User: The target is S-adenosylmethionine tRNA ribosyltransferase from Betaproteobacteria, possibly a single domain of it.

Target sequence: MDQIPLPPNAPALLAALLATRRPEASICPSELARVLAEQAGEPQAWRRWMPAAREAAVTLARLGRVRITQGAIERSPDEPMRGAIRIRRGPGFESL

Starting nanobody, numbered sequentially: QVQLVESGGGSVQAGGSLRLSCAASGSTVNLMVMGWYRQAPGKQRELVAAIASGGNTKYADFVKGRFTISRDNAKNTVYLQMNSLKPEDTAVYYCKASLTFSSGSEGDYAYWGQGTQVTVSS

Predicted starting complex, target first:
């Protein structure tokens, strides 16, 4: 399966999506994937956008803008992450 | 914050045309789906047309090819070209900005303009 490249605005969309939630809330990468797919006109194919959504999370986590968690554990954006993750606002989060 | 200002409304005879504009400001507006909704007196607000930042569009069934939505990302402006207007099109037209085409998503947030009146006379 060919991986879709990270769209240039996917990290900005992730930040915008988190800004629509309560500050303490977390989201799953699939929530961003569904936004990306709907805007691209292919809402049924949202799973193809999962790698882009996860990579957007890594991008913002490296900037300190989000945190990536699995259960109670915060994961480093510089290490491989397998399995389900949650994305939360980080210390450097900026409301849009 | 996203702010939306509509213009281009007015009165026109049936069969005529109008072009609505919605000027948007805000740091995230170029990422959003922009659209037009309308509300006639005593009726619920309903979708007319919407367009994603990448150009994908959605139209209500009642449009039937009479209206065309477009956007100019450099100017952060969305347009609704309204042709073959009917008295039934009389309403206040509102500009909306949101992350998706639908309002069904949990936690979806939308920004609304103040509205512009369109009146179509017989």
């Amino acid at each position: 399966m060919d991986q879709i490249p990270l769209p240039p605005n996917a990290p900005a969309l992730l930040a915008a999506l988190l800004a629509t939630r309560r500050p303490e809330a977390s989201i799953c990468p699939s929530e961003l994937a569904r936004v990306l797919a709907e805007q691209a006109g292919e809402p049924q194919a949202w799973r193809r956008w999962m790698p882009a959504a996860r990579e957007a999370a890594v991008t913002l986590a490296r900037l300190g803008r989000v945190r990536i968690t699995q259960g109670a554990i915060e994961r480093s954006p510089d290490e491989p992450m397998r399995g389900a993750i949650r994305i939360r606002r980080g210390p450097g989060f900026e409301s849009l | 914050q996203v702010q939306l200002v509509e213009s281009g409304g007015g009165s026109v005879q049936a069969g005529g045309s109008l072009r609505l504009s919605c000027a948007a400001s805000g740091s995230t507006v170029n990422l959003m789906v922009m659209g037009w909704y309308r509300q006639a007196p005593g009726k619920q607000r309903e979708l007319v047309a919407a367009i994603a930042s990448g150009g994908n569009t959605k139209y209500a069934d009642f449009v039937k090819g009479r209206f065309t939505i477009s956007r100019d990302n450099a100017k952060n402006t969305v347009y609704l070209q309204m042709n073959s207007l009917k008295p039934e099109d009389t309403a206040v037209y509102y500009c909306k900005a949101s992350l998706t085409f639908s309002s069904g998503s949990e936690g979806d947030y939308a920004y609304w303009g103040q509205g512009t009146q369109v009146t179509v006379s017989s």

All structures here are computed, and every effect comes from a prediction model's score for the interface, not from measurement.

What does Gly54→Val/Asn56→Val do in the binder's CDR2?

Expert: Predicted binding is improved. Gly54 has no steady contact, whereas Val54 grazes the target's Leu6 and Gln39. Asn56 hydrogen-bonds to the backbone of target Gln39 and Ala40, and Val56 instead rests against Ala40 and Gly41. Nonpolar contact may suit this patch, though neither mutation can be credited alone. Both are carried forward.

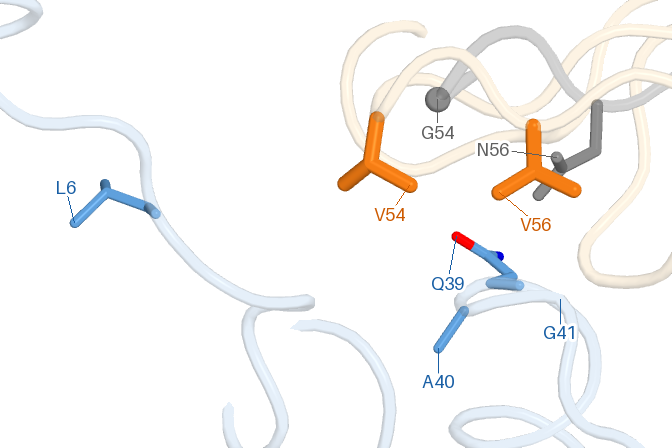
Gly54→Val/Asn56→Val near target Leu6, Gln39, Ala40 and Gly41, with old side chains gray, new ones orange and target residues blue. The close-ups each come from a single predicted structure, whose polar contacts are dashed; the text goes by what most predictions agree on, which may be fewer bonds.

User: How about Tyr109→Pro in CDR3?

Expert: It is superior by the score and is kept. Both residues lie against the target's Thr20, and binder Ser27 now meets target Leu96. Proline restricts the backbone and may steady the loop, but the contacts alone do not explain the gain.

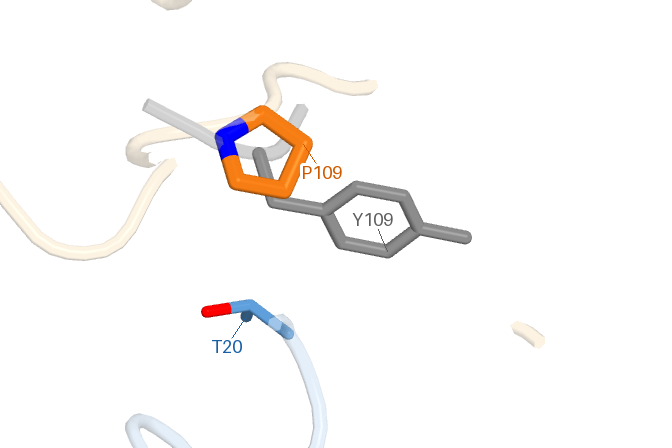
Tyr109→Pro beside target Thr20.

User: What if Val56→Trp comes next?

Expert: This is disfavored by the calculation, so valine stays. In the best design so far, Val56 touches the target's Pro5 and Ala40. Tryptophan loses Pro5, covers Gln39 through Gly41 and hydrogen-bonds to the Gln39 backbone, while binder Ser53 also bonds to Gln39. Despite the added bonds, the site seems to prefer a compact side chain.

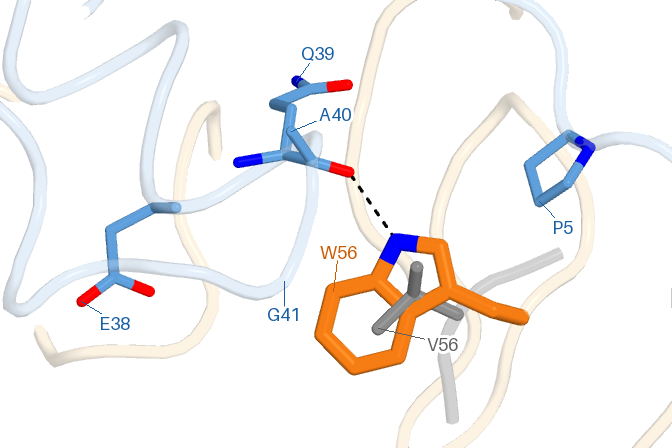
Val56→Trp with target Pro5 and Glu38 through Gly41.

User: And Gly107→Gln in CDR3?

Expert: Predicted binding is essentially unchanged, and glycine remains. Either residue hydrogen-bonds through its backbone to the target's Arg21. Glutamine also leans on that arginine, to no evident benefit.

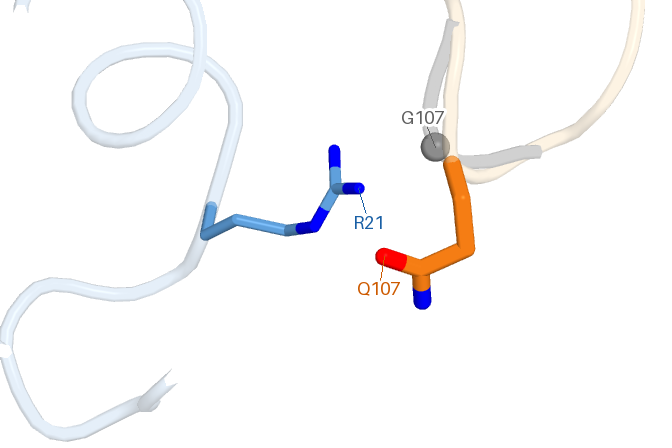
Gly107→Gln beside target Arg21.

User: What happens with Val33→Ser in CDR1?

Expert: The variant is expected to be a weaker binder and is dropped. Valine sits against the target's Gln39, which the smaller, polar serine hardly reaches. A new hydrogen bond from binder Ser53 to Gln39 apparently cannot replace that packing.

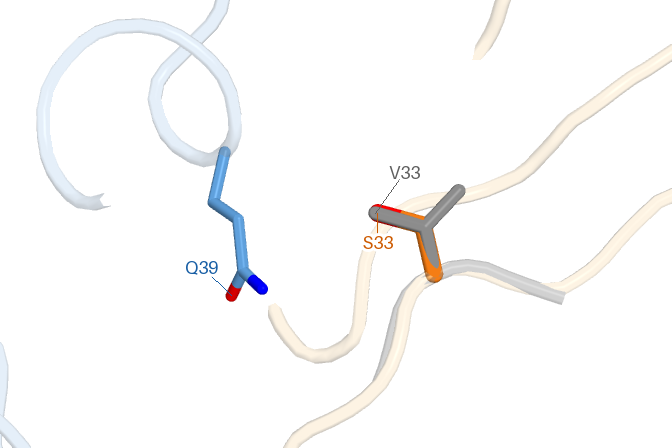
Val33→Ser beside target Gln39.

User: How does Leu99→Trp fare in CDR3?

Expert: It is predicted to be severely damaging, so leucine stays. Leu99 nestles against the target's helical Ala16 and Leu17, and its backbone hydrogen-bonds to Gln39. With tryptophan the model finds no reliable binding arrangement, perhaps because the double ring cannot fit there.

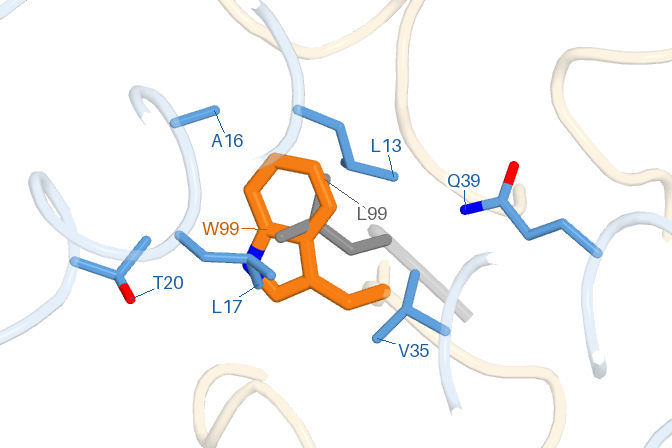
Leu99→Trp among target Leu13, Ala16, Leu17, Thr20, Val35 and Gln39.

User: What about Val56→Arg?

Expert: Predicted binding is sharply reduced, and the mutation is discarded. Valine's contacts with target Pro5 and Ala40 give way to an uncertain complex. A long, charged side chain probably suits those small nonpolar partners poorly, and the tryptophan result also suggests that size matters.

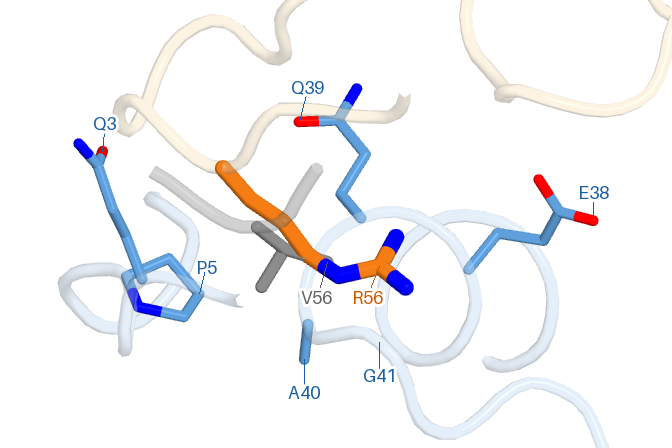
Val56→Arg with target Gln3, Pro5 and Glu38 through Gly41.

User: What does Thr28→Phe do in CDR1?

Expert: The calculation favors it, and it joins the best design so far. Threonine touches only the target's Leu96, while phenylalanine also spreads across Ala15, Ala16 and Ala19. Their short methyl groups likely leave an open hydrophobic face on the helix for a ring to cover.

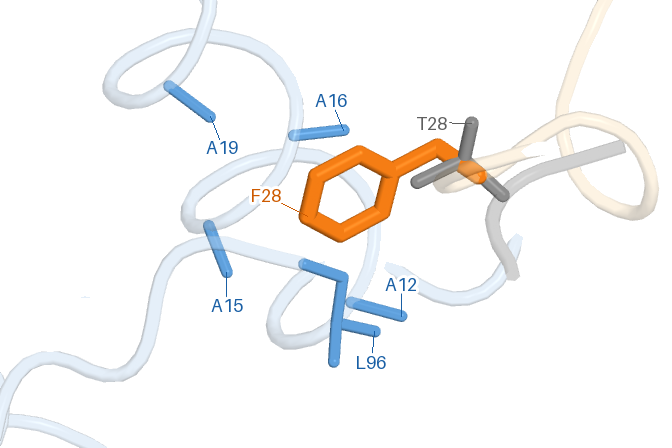
Thr28→Phe with target Ala12, Ala15, Ala16, Ala19 and Leu96.

User: And Gly107→Ile?

Expert: This variant is inferior by the score and is set aside. The backbone hydrogen bond to target Arg21 survives, so the contacts offer no explanation. Since glutamine is tolerated, isoleucine's branching close to the backbone may be less comfortable in this loop.

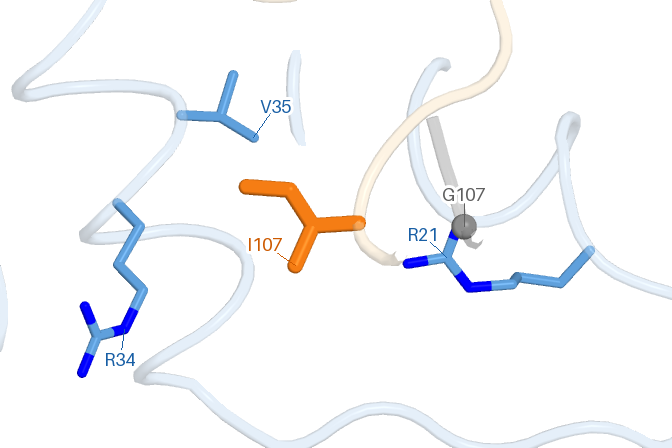
Gly107→Ile with target Arg21, Arg34 and Val35.

User: What is the effect of Leu31→Met in CDR1?

Expert: Predicted binding is reduced, and leucine is retained. Both residues touch the target's Ala12 and Leu13 and make a backbone hydrogen bond to Gln39, and methionine also reaches Asn9. Elsewhere, the binder gains a backbone bond from Gly107 to target Thr20 but loses one from Ser102 to target Glu38. Leucine's shape may seat the binder better.

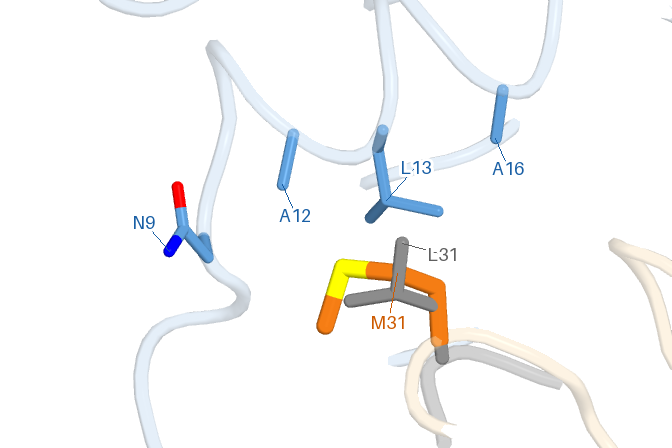
Leu31→Met with target Asn9, Ala12, Leu13 and Ala16.

User: How does Leu31→Phe compare?

Expert: The calculation strongly disfavors it, and it is not kept. No dependable placement of the binder emerges. The space leucine fills beside target Ala12 and Leu13 may be too tight for a rigid ring.

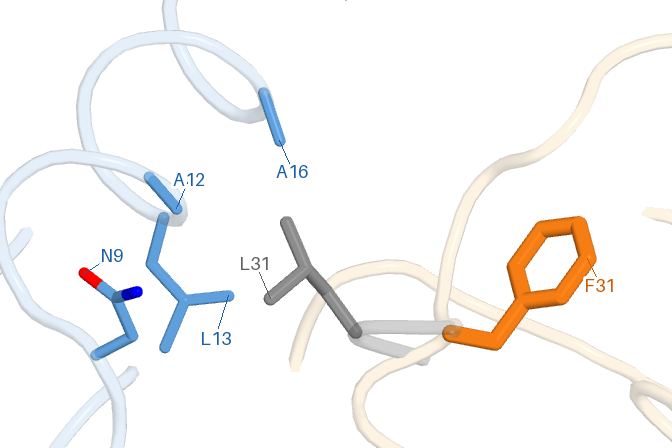
Leu31→Phe overlaid on the earlier design's pose, with target Asn9, Ala12, Leu13 and Ala16.

User: And Leu31→Arg?

Expert: A weaker binder is expected, so Leu31 stays. Arginine keeps target Ala12 and the backbone bond to Gln39, adds Leu6 and Asn9, and hydrogen-bonds to the Pro7 backbone, but it loses Leu13. Binder Asn30, Ser53 and Val54 also gain contacts with the target's Leu6 or Pro8. These additions apparently do not make up for leucine's hydrophobic fit.

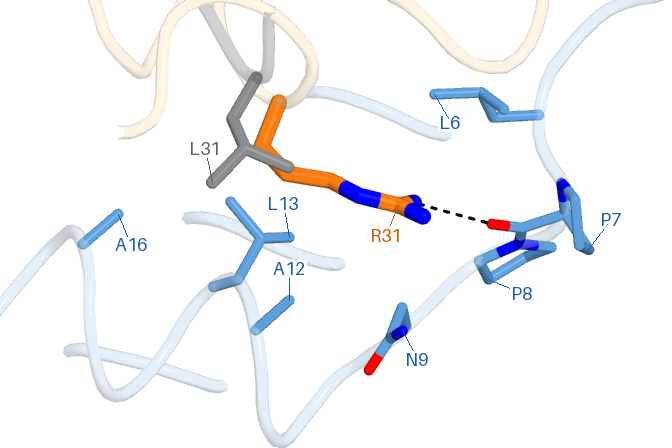
Leu31→Arg with target Leu6 through Asn9, Ala12, Leu13 and Ala16.

User: What comes of Ser27→Asn in CDR1?

Expert: It is far inferior by the score, and serine remains. Ser27 touches the target's final residue, Leu96, and hydrogen-bonds to its backbone. With asparagine, the model cannot place the binder with confidence. The larger amide might disturb the loop, but so small a contact does not readily explain so large a drop.

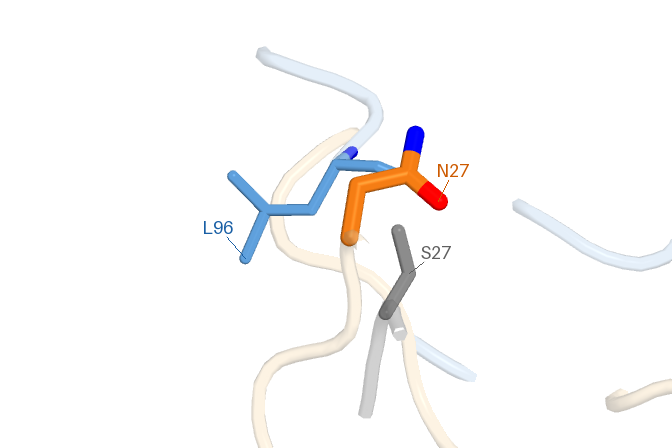
Ser27→Asn overlaid on the earlier design's pose, beside target Leu96.

User: What about Phe101→Val in CDR3?

Expert: Predicted binding is greatly reduced, so phenylalanine stays. Phe101 lies against the target's Glu38 and hydrogen-bonds to it through the backbone, whereas the valine variant has no trustworthy pose. The ring may supply packing or loop support that a short, branched side chain cannot.

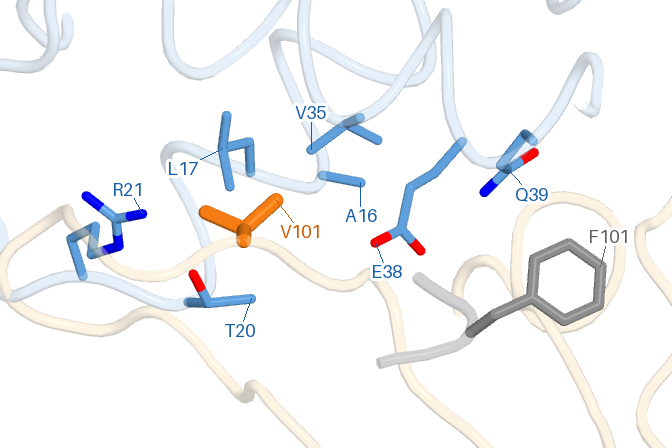
Phe101→Val overlaid on the earlier design's pose, with target Ala16, Leu17, Thr20, Arg21, Val35, Glu38 and Gln39.

User: How does Ala52→Ser do in CDR2?

Expert: It is predicted to be advantageous and is carried forward. Alanine only brushes the target's Gln39, while serine sits against it and hydrogen-bonds to its backbone. Binder Ser53 adds bonds to Gln39 and Val54 meets target Pro8, although Ser27 loses its bond to target Leu96. The hydroxyl seems to anchor CDR2 while adding little bulk.

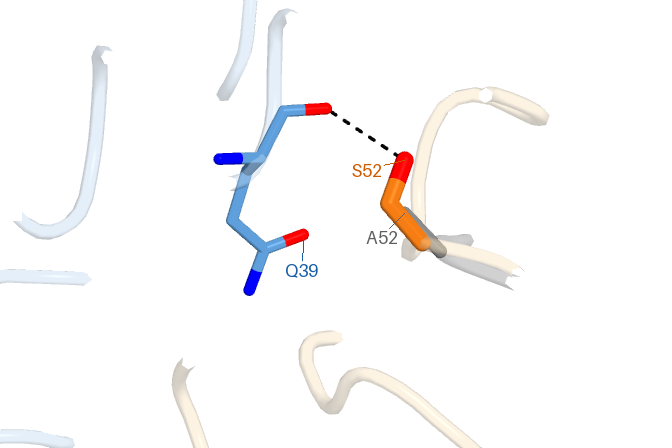
Ala52→Ser beside target Gln39.

User: And Ser52→Tyr/Pro109→Thr?

Expert: The pair is predicted to be highly damaging and is not adopted. Ser52's bond to target Gln39 and Pro109's contact with target Thr20 give way to a complex the model cannot resolve reliably. Tyrosine may crowd Gln39, or threonine may loosen CDR3, but their effects cannot be separated.

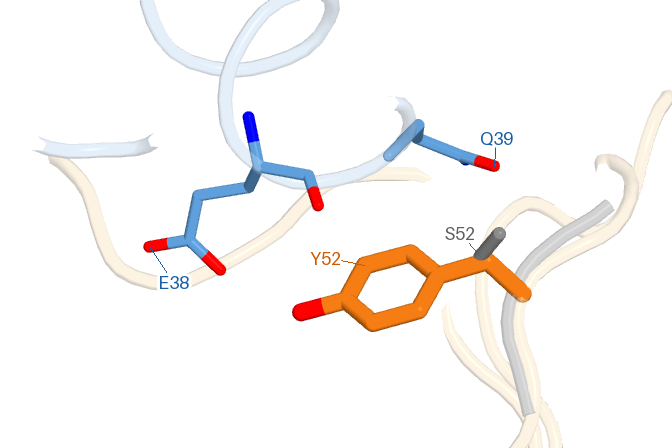
Ser52→Tyr overlaid on the earlier design's pose, with target Glu38 and Gln39.

User: Which design is best overall?

Expert: The one carrying Thr28→Phe/Ala52→Ser/Gly54→Val/Asn56→Val/Tyr109→Pro. It is expected to be a much stronger binder than the starting nanobody, and its interface is modelled with confidence.

Final sequence: QVQLVESGGGSVQAGGSLRLSCAASGSFVNLMVMGWYRQAPGKQRELVAAISSVGVTKYADFVKGRFTISRDNAKNTVYLQMNSLKPEDTAVYYCKASLTFSSGSEGDPAYWGQGTQVTVSS

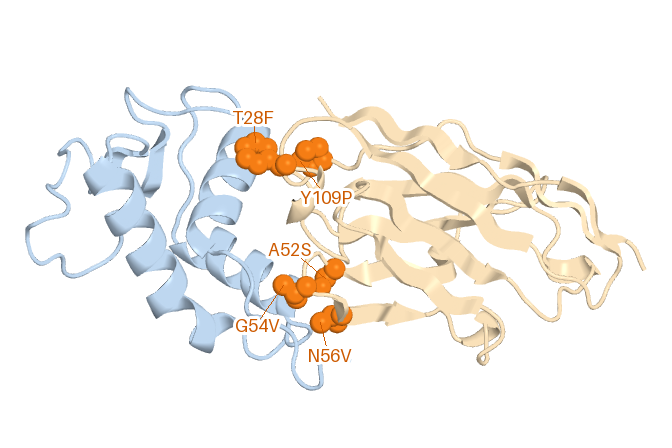
The whole final complex, with the target pale blue, the binder pale orange and side chains that differ from the start as orange spheres.

User: What does this target want from a binder?

Expert: The predictions favor well-fitted hydrophobic side chains along the target's helix from Ala12 to Thr20. On the binder, that means an aromatic ring at 28 over the alanines, leucines at 31 and 99, and proline at 109.

They also favor surrounding target Gln39, with packing from binder Val33, backbone hydrogen bonds from Leu31 and Leu99, and small hydroxyl side chains at 52 and 53. Compact valines at 54 and 56, favored as a pair, cover the nearby target loops. Binder Thr100, Phe101 and Ser102 hold target Glu38, while the Gly107 backbone and an Asp108 salt bridge engage target Arg21. Of these contacts, those of Ser53, Thr100, Ser102 and Asp108 are not tested by mutation.

The calculations argue against bulky or charged replacements at binder positions 31 and 56, and even methionine at 31. They also disfavor tryptophan at 99, shrinking Val33 or Phe101, asparagine at 27 and isoleucine at 107. Extra contacts alone do not improve predicted binding here, and the fit of each side chain appears to matter more.